Student: Which surface of the target does this binder cover?

Tutor: The target is a PIN domain-containing protein from Cyanophyceae. A 69-residue minibinder pairs its first strand with an exposed strand of the target, while its first helix and other strands cover the largely hydrophobic surface on either side. Every structure and binding outcome we discuss is computed rather than measured.

Student: Here is the target sequence: MLKPLWLRFEAGTLEIVSSELTLMETLVAPLKNADDLLEDAYENLLAQIRLIPIALPTLREAARLRAETNLKTPDALHAATALLASFQMFVTNDYDYKRIPGLPAVILREVMES

And the starting binder: MTEEERKELIEKLLEILEKLYKKLIEEFDVDNVYVFLKEEFDGEEYTFTAILDKKGNIWFHLYNSSKLN

A model of the two together, with the target as the first chain:
């Protein structure tokens, strides 16, 4: 169940993985509000997460995705991250992601109804 | 968004993650799942991202994405 997540993380049996875009997205609010305590708390949390770099391969893949779709840059970067990290499924409620070649996109509603 | 409203939205989203974990990881034997959901609250867009895997690893993040789009 979800409540033991912190215990698993502290025991070293949990690896948290996300995109480097998540770092930027997480820090916007505390920086906007000049909330030093919250910013420090988020920096400590982010330091415990394995962040998948936004490197040249990620940017090239995101560019290909944007050329083939109308995805905005943050959406394309997340999709590119999932593709390059070889996730088996990409669950979303946005049907536009089903059009991305190679992305194993599934729609949330379809999963919940099956 | 108030702190209580944020907590209630997170609890609702965590219930969705639990159902996804049971269905995809436990029942369908999927190794890992990237979750990317967009939700509207009070006319603003929020993005929920999460990662689920077979080891029971779950990470999630909810943020206001109205101005990022």
């Amino acid at each position: 169940m979800l409540k033991p997540l912190w215990l698993r993380f502290e025991a070293g049996t949990l690896e948290i993985v996300s995109s480097e875009l998540t770092l930027m997205e997480t820090l916007v609010a505390p920086l906007k509000n000049a909330d030093d305590l919250l910013e420090d708390a988020y920096e400590n949390l982010l330091a415990q997460i394995r962040l998948i770099p936004i490197a040249l391969p990620t940017l090239r893949e995101a560019a290909r995705l944007r050329a083939e779709t109308n995805l905005k840059t943050p959406d394309a970067l997340h999709a590119a991250t999932a593709l390059l990290a070889s996730f088996q499924m990409f669950v979303t409620n946005d049907y536009d992601y089903k059009r991305i070649p190679g992305l194993p996109a599934v729609i949330l509603r379809e999963v919940m109804e099956s | 968004m108030t702190e209580e409203e944020r907590k209630e939205l997170i609890e609702k989203l965590l219930e969705i993650l639990e159902k996804l974990y049971k269905k995809l990881i436990e029942e369908f034997d999927v190794d890992n799942v990237y979750v990317f959901l967009k939700e509207e609250f009070d006319g603003e867009e929020y993005t929920f991202t999460a990662i689920l895997d077979k080891k029971g690893n779950i990470w999630f993040h909810l943020y206001n994405s109205s101005k990022l789009n």

Each step changes the template, meaning the best binder so far. Binder loop residue Asp31 hydrogen-bonds through its backbone to target Gln88. Does the D31Y variant bind less well than the template?

Tutor: No, it is predicted to bind just as well, and the template stays. Tyr31 keeps the bond and also leans against Gln88. A backbone bond needs no particular side chain, which may explain the tolerance.

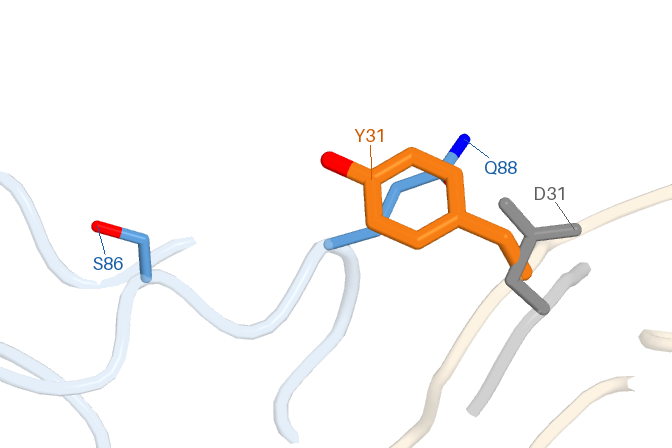
D31Y near target Ser86 and Gln88, with the old side chain gray, the new one orange and target residues blue. The close-ups each come from a single predicted structure, whose polar contacts are dashed; some don't hold up in repeat predictions, and the text doesn't count them.

Student: Binder Asn32, on the first strand, touches target Phe87 and hydrogen-bonds to the backbone of target Gln88. Tell me whether N32F leaves binding better or worse.

Tutor: Worse, by prediction. Phe32 still meets Phe87 and bonds to Gln88 through its backbone, but a ring probably cannot replace the hydrogen bonding of the asparagine amide.

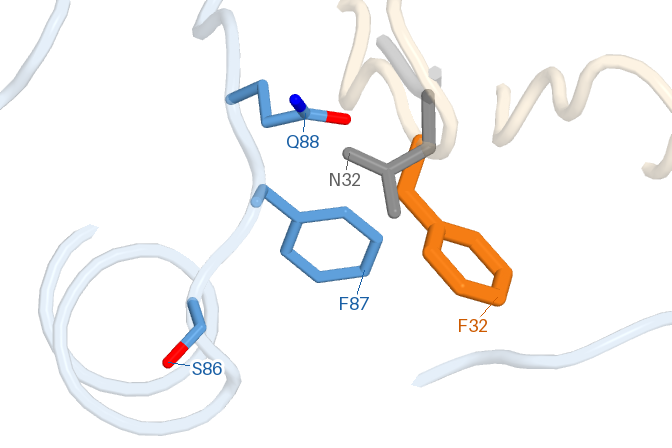
N32F beside target Ser86, Phe87 and Gln88.

Student: Val35, on the same binder strand, only grazes target Val91. Quick sanity check on V35F: gain, loss, or wash?

Tutor: A large predicted loss. The binder can no longer be placed reliably, so there are no new contacts to read. Perhaps the ring is too bulky to let the strands pair.

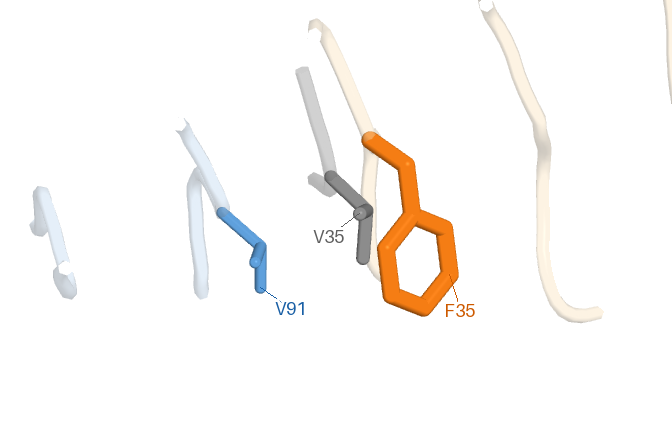
V35F with target Val91.

Student: Thr49, on the binder's second strand, just brushes target His78. Does T49V bind less well than the template?

Tutor: No, it is predicted to bind better, and it becomes the template. Val49 rests against His78, although binder Gly56 loses a backbone bond to target Arg8. Replacing a hydroxyl with a methyl likely gives the histidine ring a better nonpolar partner with little added bulk.

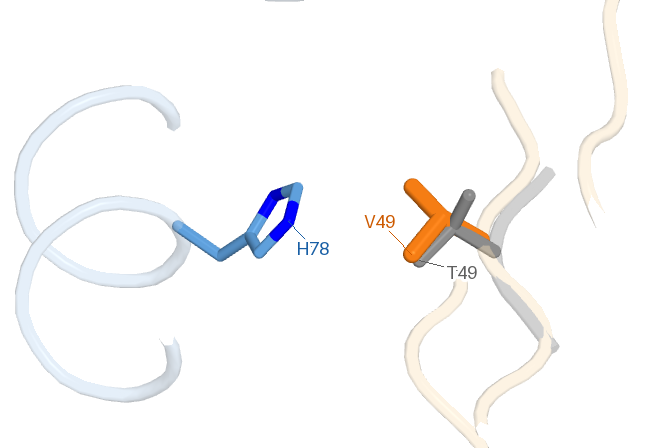
T49V beside target His78.

Student: Binder Leu20, in the first helix, contacts target Val91, Leu108 and Val111. Binder Phe36, on the first strand, lies against target Asp75, His78, Phe90 and Tyr97, with backbone bonds to Val91 and Thr92. Do L20F and F36Y together leave binding better or worse?

Tutor: Better, in the prediction, and both enter the template. The binder shifts, Phe20 also reaches target Met89, and Tyr36 adds a hydrogen bond to Asp75 while keeping the ring contacts. This step alone cannot tell us which change helps.

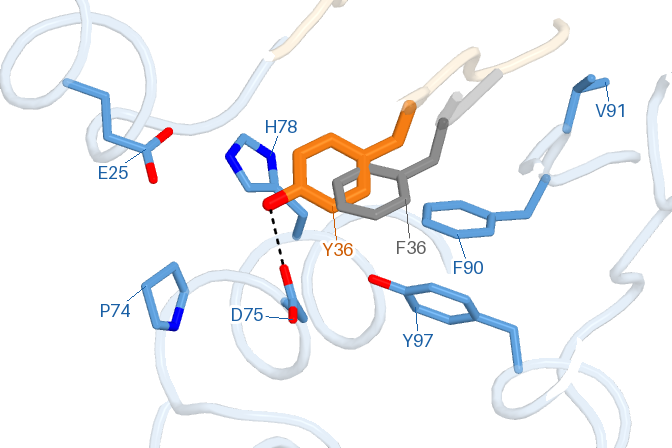
F36Y among target Asp75, His78, Phe90 and Tyr97.

Student: So binder Tyr36 now both touches and hydrogen-bonds to target Asp75. Quick check on Y36F alone: gain, loss, or wash?

Tutor: A large loss in predicted binding, so Tyr36 stays. Phe36 keeps the packing and backbone bonds but lacks the bond to Asp75. This isolates the hydroxyl and suggests that donating a hydrogen bond to that carboxylate matters.

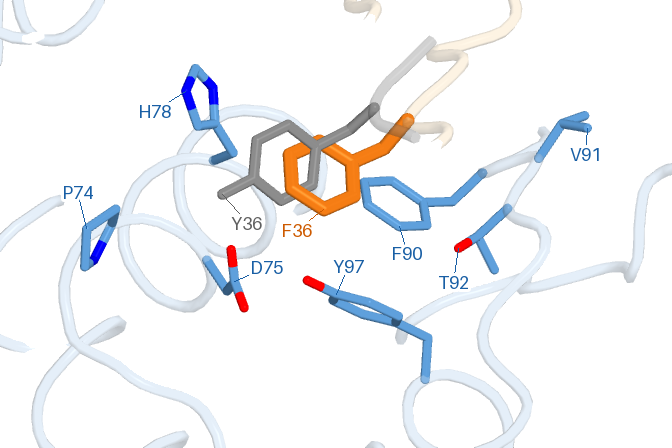
Y36F with target Asp75, His78, Phe90 and Tyr97.

Student: Trp59, on the binder's third strand, spans target Leu5, Ile16, Thr22, Leu45, Leu46 and Ile49, and bonds to the Leu45 backbone. Does W59V bind less well?

Tutor: Yes, far less well, as modelled. Val59 reaches only Leu45, and the binder moves. Valine seems much too small for this broad hydrophobic patch, and it has no side-chain hydrogen-bond donor.

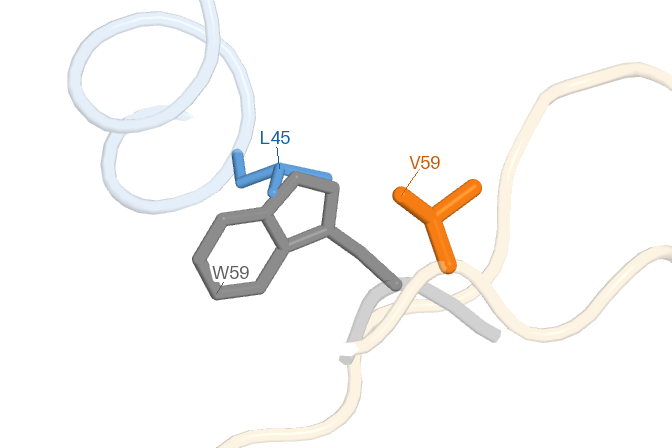
W59V near target Leu45, with the old binder laid onto the new pose.

Student: Binder Phe20 touches target Met89, Val91, Leu108 and Val111, and binder Tyr36 bonds to target Asp75. Tell me whether F20L with Y36D leaves binding better or worse.

Tutor: Predicted binding is worse. In a shifted pose, Leu20 trades Met89 for target Met112. Asp36 hydrogen-bonds to target Tyr97, but loses target His78 and puts a negative charge near Asp75. Repulsion is a plausible cause, though the two changes are not separated here.

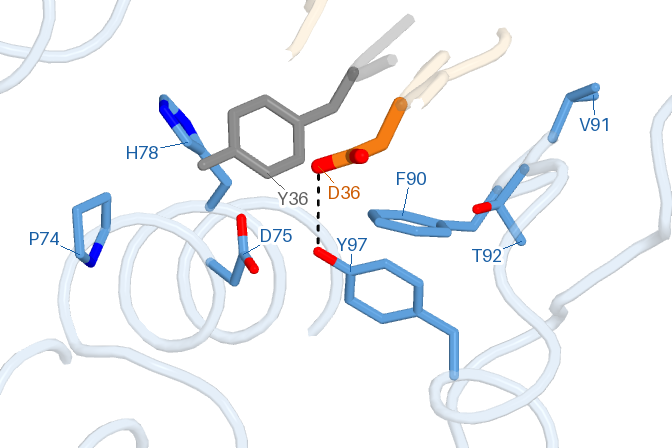
Y36D near target Asp75, His78, Phe90 and Tyr97.

Student: In the binder's helix, Glu18 touches target Met1, while Phe20 sits on the patch around target Val91. E18P with F20S: gain, loss, or wash?

Tutor: A large computed loss, with no trustworthy arrangement of the complex. Proline can disrupt a helix and serine removes hydrophobic bulk, so either or both could be responsible.

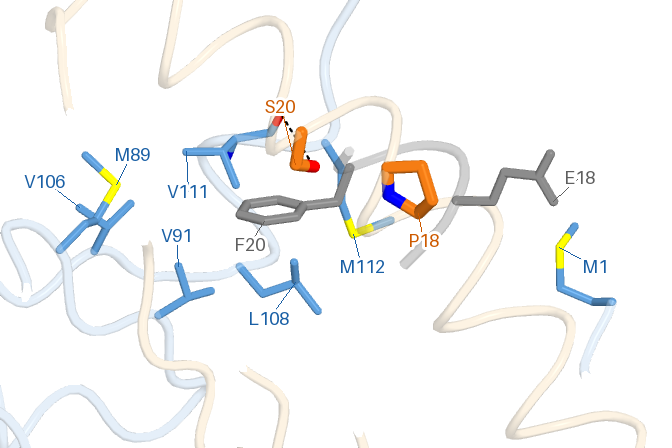
E18P and F20S with target Met1, Met89, Val91, Leu108 and Val111.

Student: Binder Phe20 still covers target Met89, Val91, Leu108 and Val111. Does F20L alone bind less well than the template?

Tutor: No, it is predicted to bind better, and it becomes the template. Leu20 gives up Met89 but keeps the others, while binder Lys23 gains a bond to the backbone of target Ser114. Leucine may let the helix settle more comfortably. This points to position 36 as the source of both the gain with F36Y and the loss with Y36D.

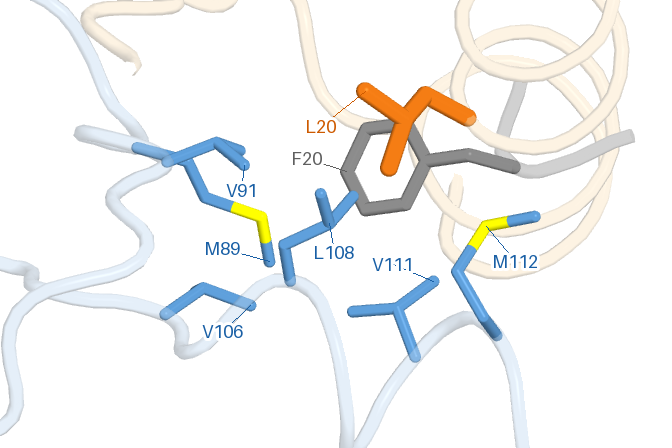
F20L among target Met89, Val91, Leu108 and Val111.

Student: Tyr63, on the binder's third strand, lies against target Glu25 and Thr26 and hydrogen-bonds to Glu25. Does Y63K leave binding better or worse?

Tutor: Worse, the prediction says. Lys63 forms a salt bridge with Glu25 but loses Thr26. A flexible charged chain apparently does not make up for the ring's packing and hydrogen bond.

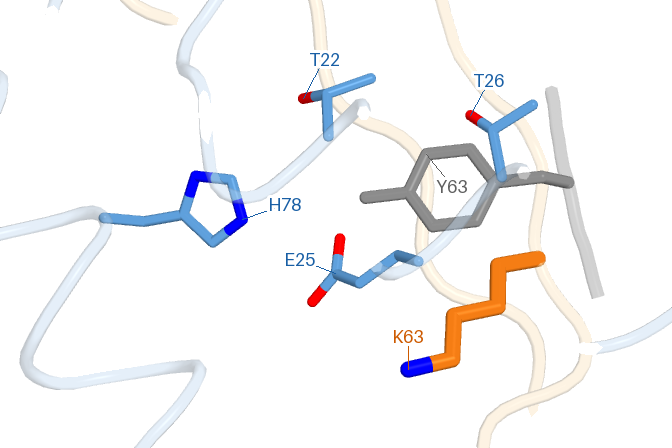
Y63K beside target Thr22, Glu25, Thr26 and His78.

Student: Lys22, in the binder's helix, makes no lasting contact with the target. Quick sanity check on K22R: gain, loss, or wash?

Tutor: A predicted wash, so the template keeps lysine. Arg22 finds no stable partner either, and it preserves the charge, so little effect is expected.

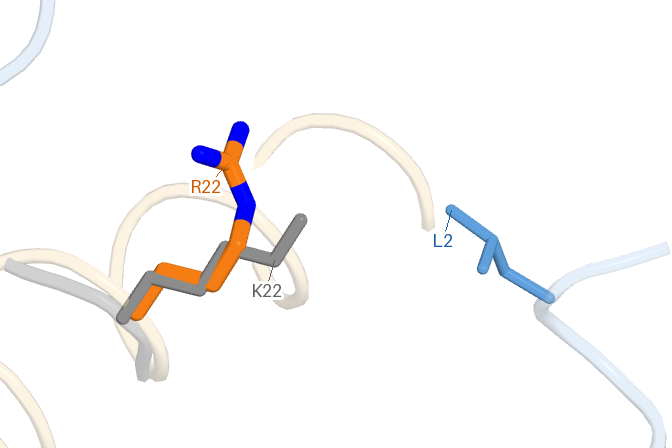
K22R with target Leu2.

Student: Tyr34, on the binder's first strand, hydrogen-bonds to target Ser18 and His78 and nestles against target Ala82, Phe87 and Phe90. Does Y34Q bind less well?

Tutor: Yes, predicted binding is far weaker. Gln34 retains backbone pairing with target Met89 and Val91 and touches both phenylalanines, but loses Ser18, His78 and Ala82. The site seems to need a rigid ring that fills the space and positions a hydroxyl.

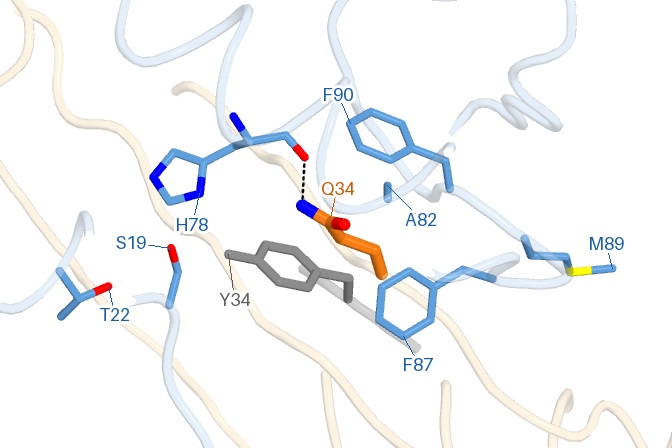
Y34Q among target His78, Ala82, Phe87 and Phe90.

Student: Leu62, on the binder's third strand, has only a glancing contact with target Tyr42. Tell me whether L62S leaves binding better or worse.

Tutor: Worse, as computed. Ser62 has no persistent target contact, and so small a difference hardly explains the result. Leucine may help support the binder's own fold.

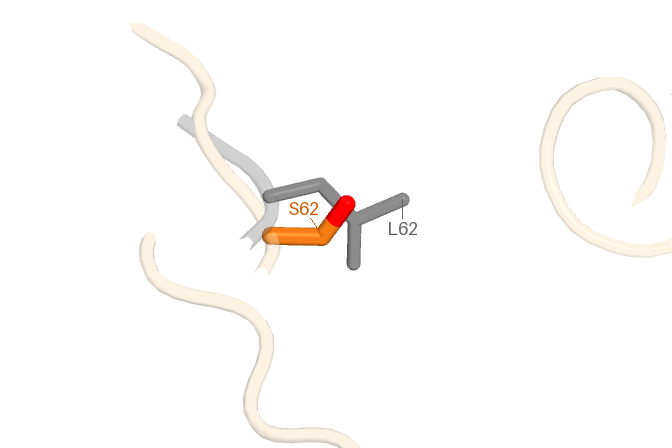
L62S, with no target residue close enough to be drawn.

Student: Leu17, in the binder's helix, rests on target Leu5. Is L17M a gain, a loss, or a wash?

Tutor: A wash in the prediction, and Leu17 stays. Met17 does not hold on to the target, which suggests that the Leu5 contact contributes little.

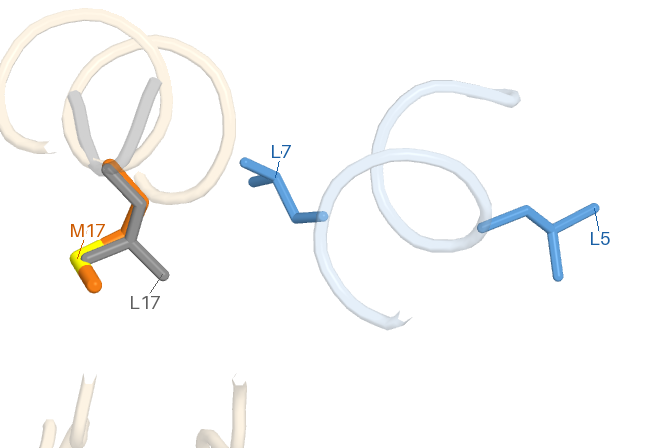
L17M near target Leu5 and Leu7.

Student: Lys38, on the binder's first strand, makes a salt bridge to target Asp75 and a backbone bond to target Asn93. Does K38L bind less well?

Tutor: Yes, far less well by prediction. Leu38 keeps only the backbone bond, and several contacts of the binder's helix also disappear. Asp75 likely needs its positive partner, a role leucine cannot fill.

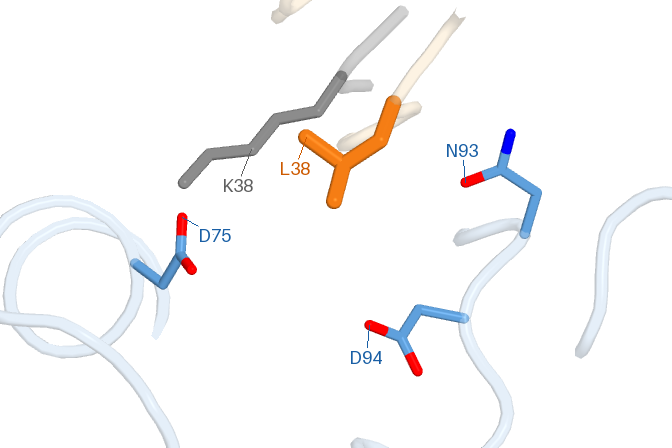
K38L with target Asp75, Asn93 and Asp94.

Student: Ile51, on the binder's second strand, touches target Ile16, Val17 and Phe87, and binder Tyr63 meets target Glu25 and Thr26. Do I51T and Y63K together leave binding better or worse?

Tutor: Neither; predicted binding looks about equal, and the template stays. Thr51 keeps Phe87 and trades its other packing for a hydrogen bond to the Val17 backbone, while Lys63 again pairs with Glu25. Since Y63K alone is unfavorable, threonine may compensate through that new bond, but I51T is not tested by itself.

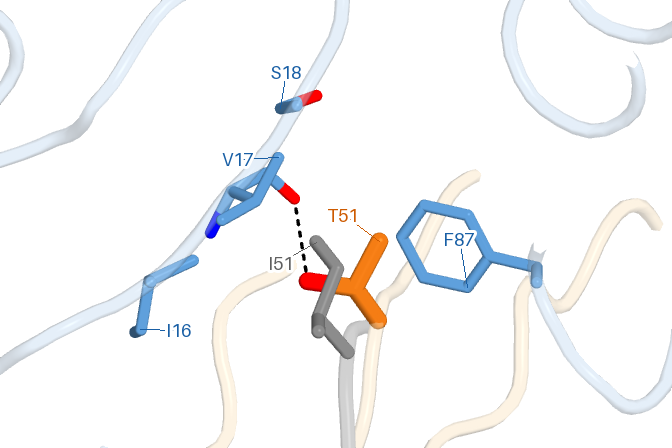
I51T beside target Ile16, Val17, Ser18 and Phe87.

Student: Binder Tyr34 bonds to target Ser18 and His78, with its ring among target Ala82, Phe87 and Phe90. Quick check on Y34K: gain, loss, or wash?

Tutor: A large predicted loss. The binder shifts, and Lys34 bonds instead to the backbone of target Ala82, Leu83 and Ala85. As with glutamine, a flexible polar chain seems a poor substitute for tyrosine, even when it finds new partners.

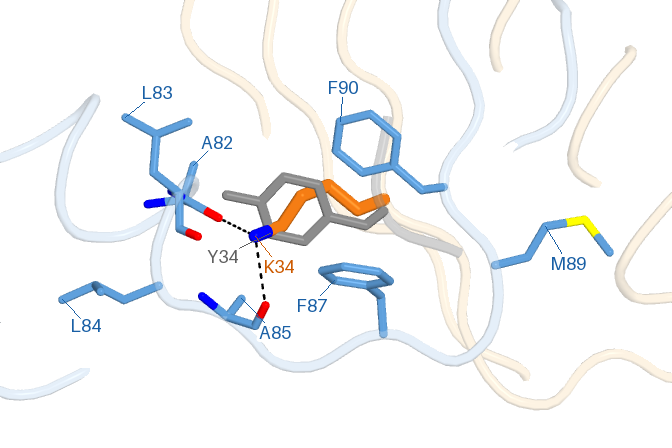
Y34K near target Ala82, Leu83, Ala85, Phe87 and Phe90, with the old binder laid onto the new pose.

Student: Which design comes out best overall?

Tutor: The one carrying F36Y and T49V, with leucine restored at position 20. It is predicted to bind far better than the starting binder, and its interface is modelled with confidence.

Its sequence is: MTEEERKELIEKLLEILEKLYKKLIEEFDVDNVYVYLKEEFDGEEYTFVAILDKKGNIWFHLYNSSKLN

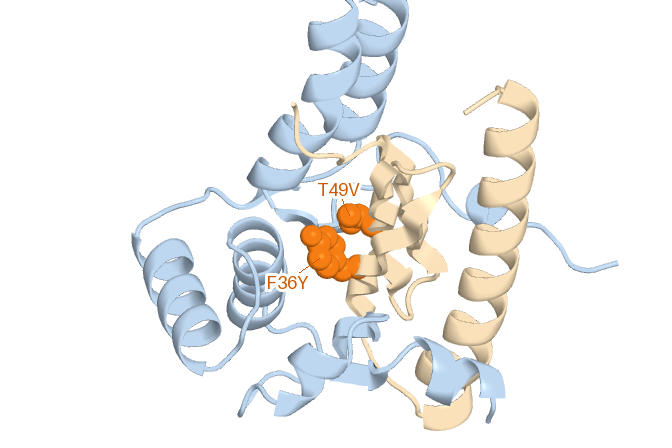
The whole final complex, with the target pale blue, the binder pale orange and the side chains changed by F36Y and T49V as orange spheres.

Student: What does this target want from a binder?

Tutor: The predictions favor a strand paired with target Met89 and Val91 that presents three particular side chains. Binder Tyr34 supplies a ring against target Phe87 and Phe90 and a hydroxyl for target Ser18 and His78. Binder Tyr36 and Lys38 meet target Asp75 with a hydrogen-bond donor and a positive charge.

Around that strand, they favor hydrophobic binder residues sized to their sites: Leu20 against target Val91, Leu108 and Val111, Val49 near target His78, and the large Trp59 across the patch around target Leu45. They also favor keeping binder Asn32, Leu62 and Tyr63, while positions 17, 22 and 31 tolerate the changes tried.

On the binder, they argue against bulky rings at 20, 32 and 35, a negative charge at 36, a small residue at 59, and proline combined with lost hydrophobic bulk in the helix. They also caution against trading a well-seated tyrosine for a flexible polar chain, even one that offers a new hydrogen bond or salt bridge.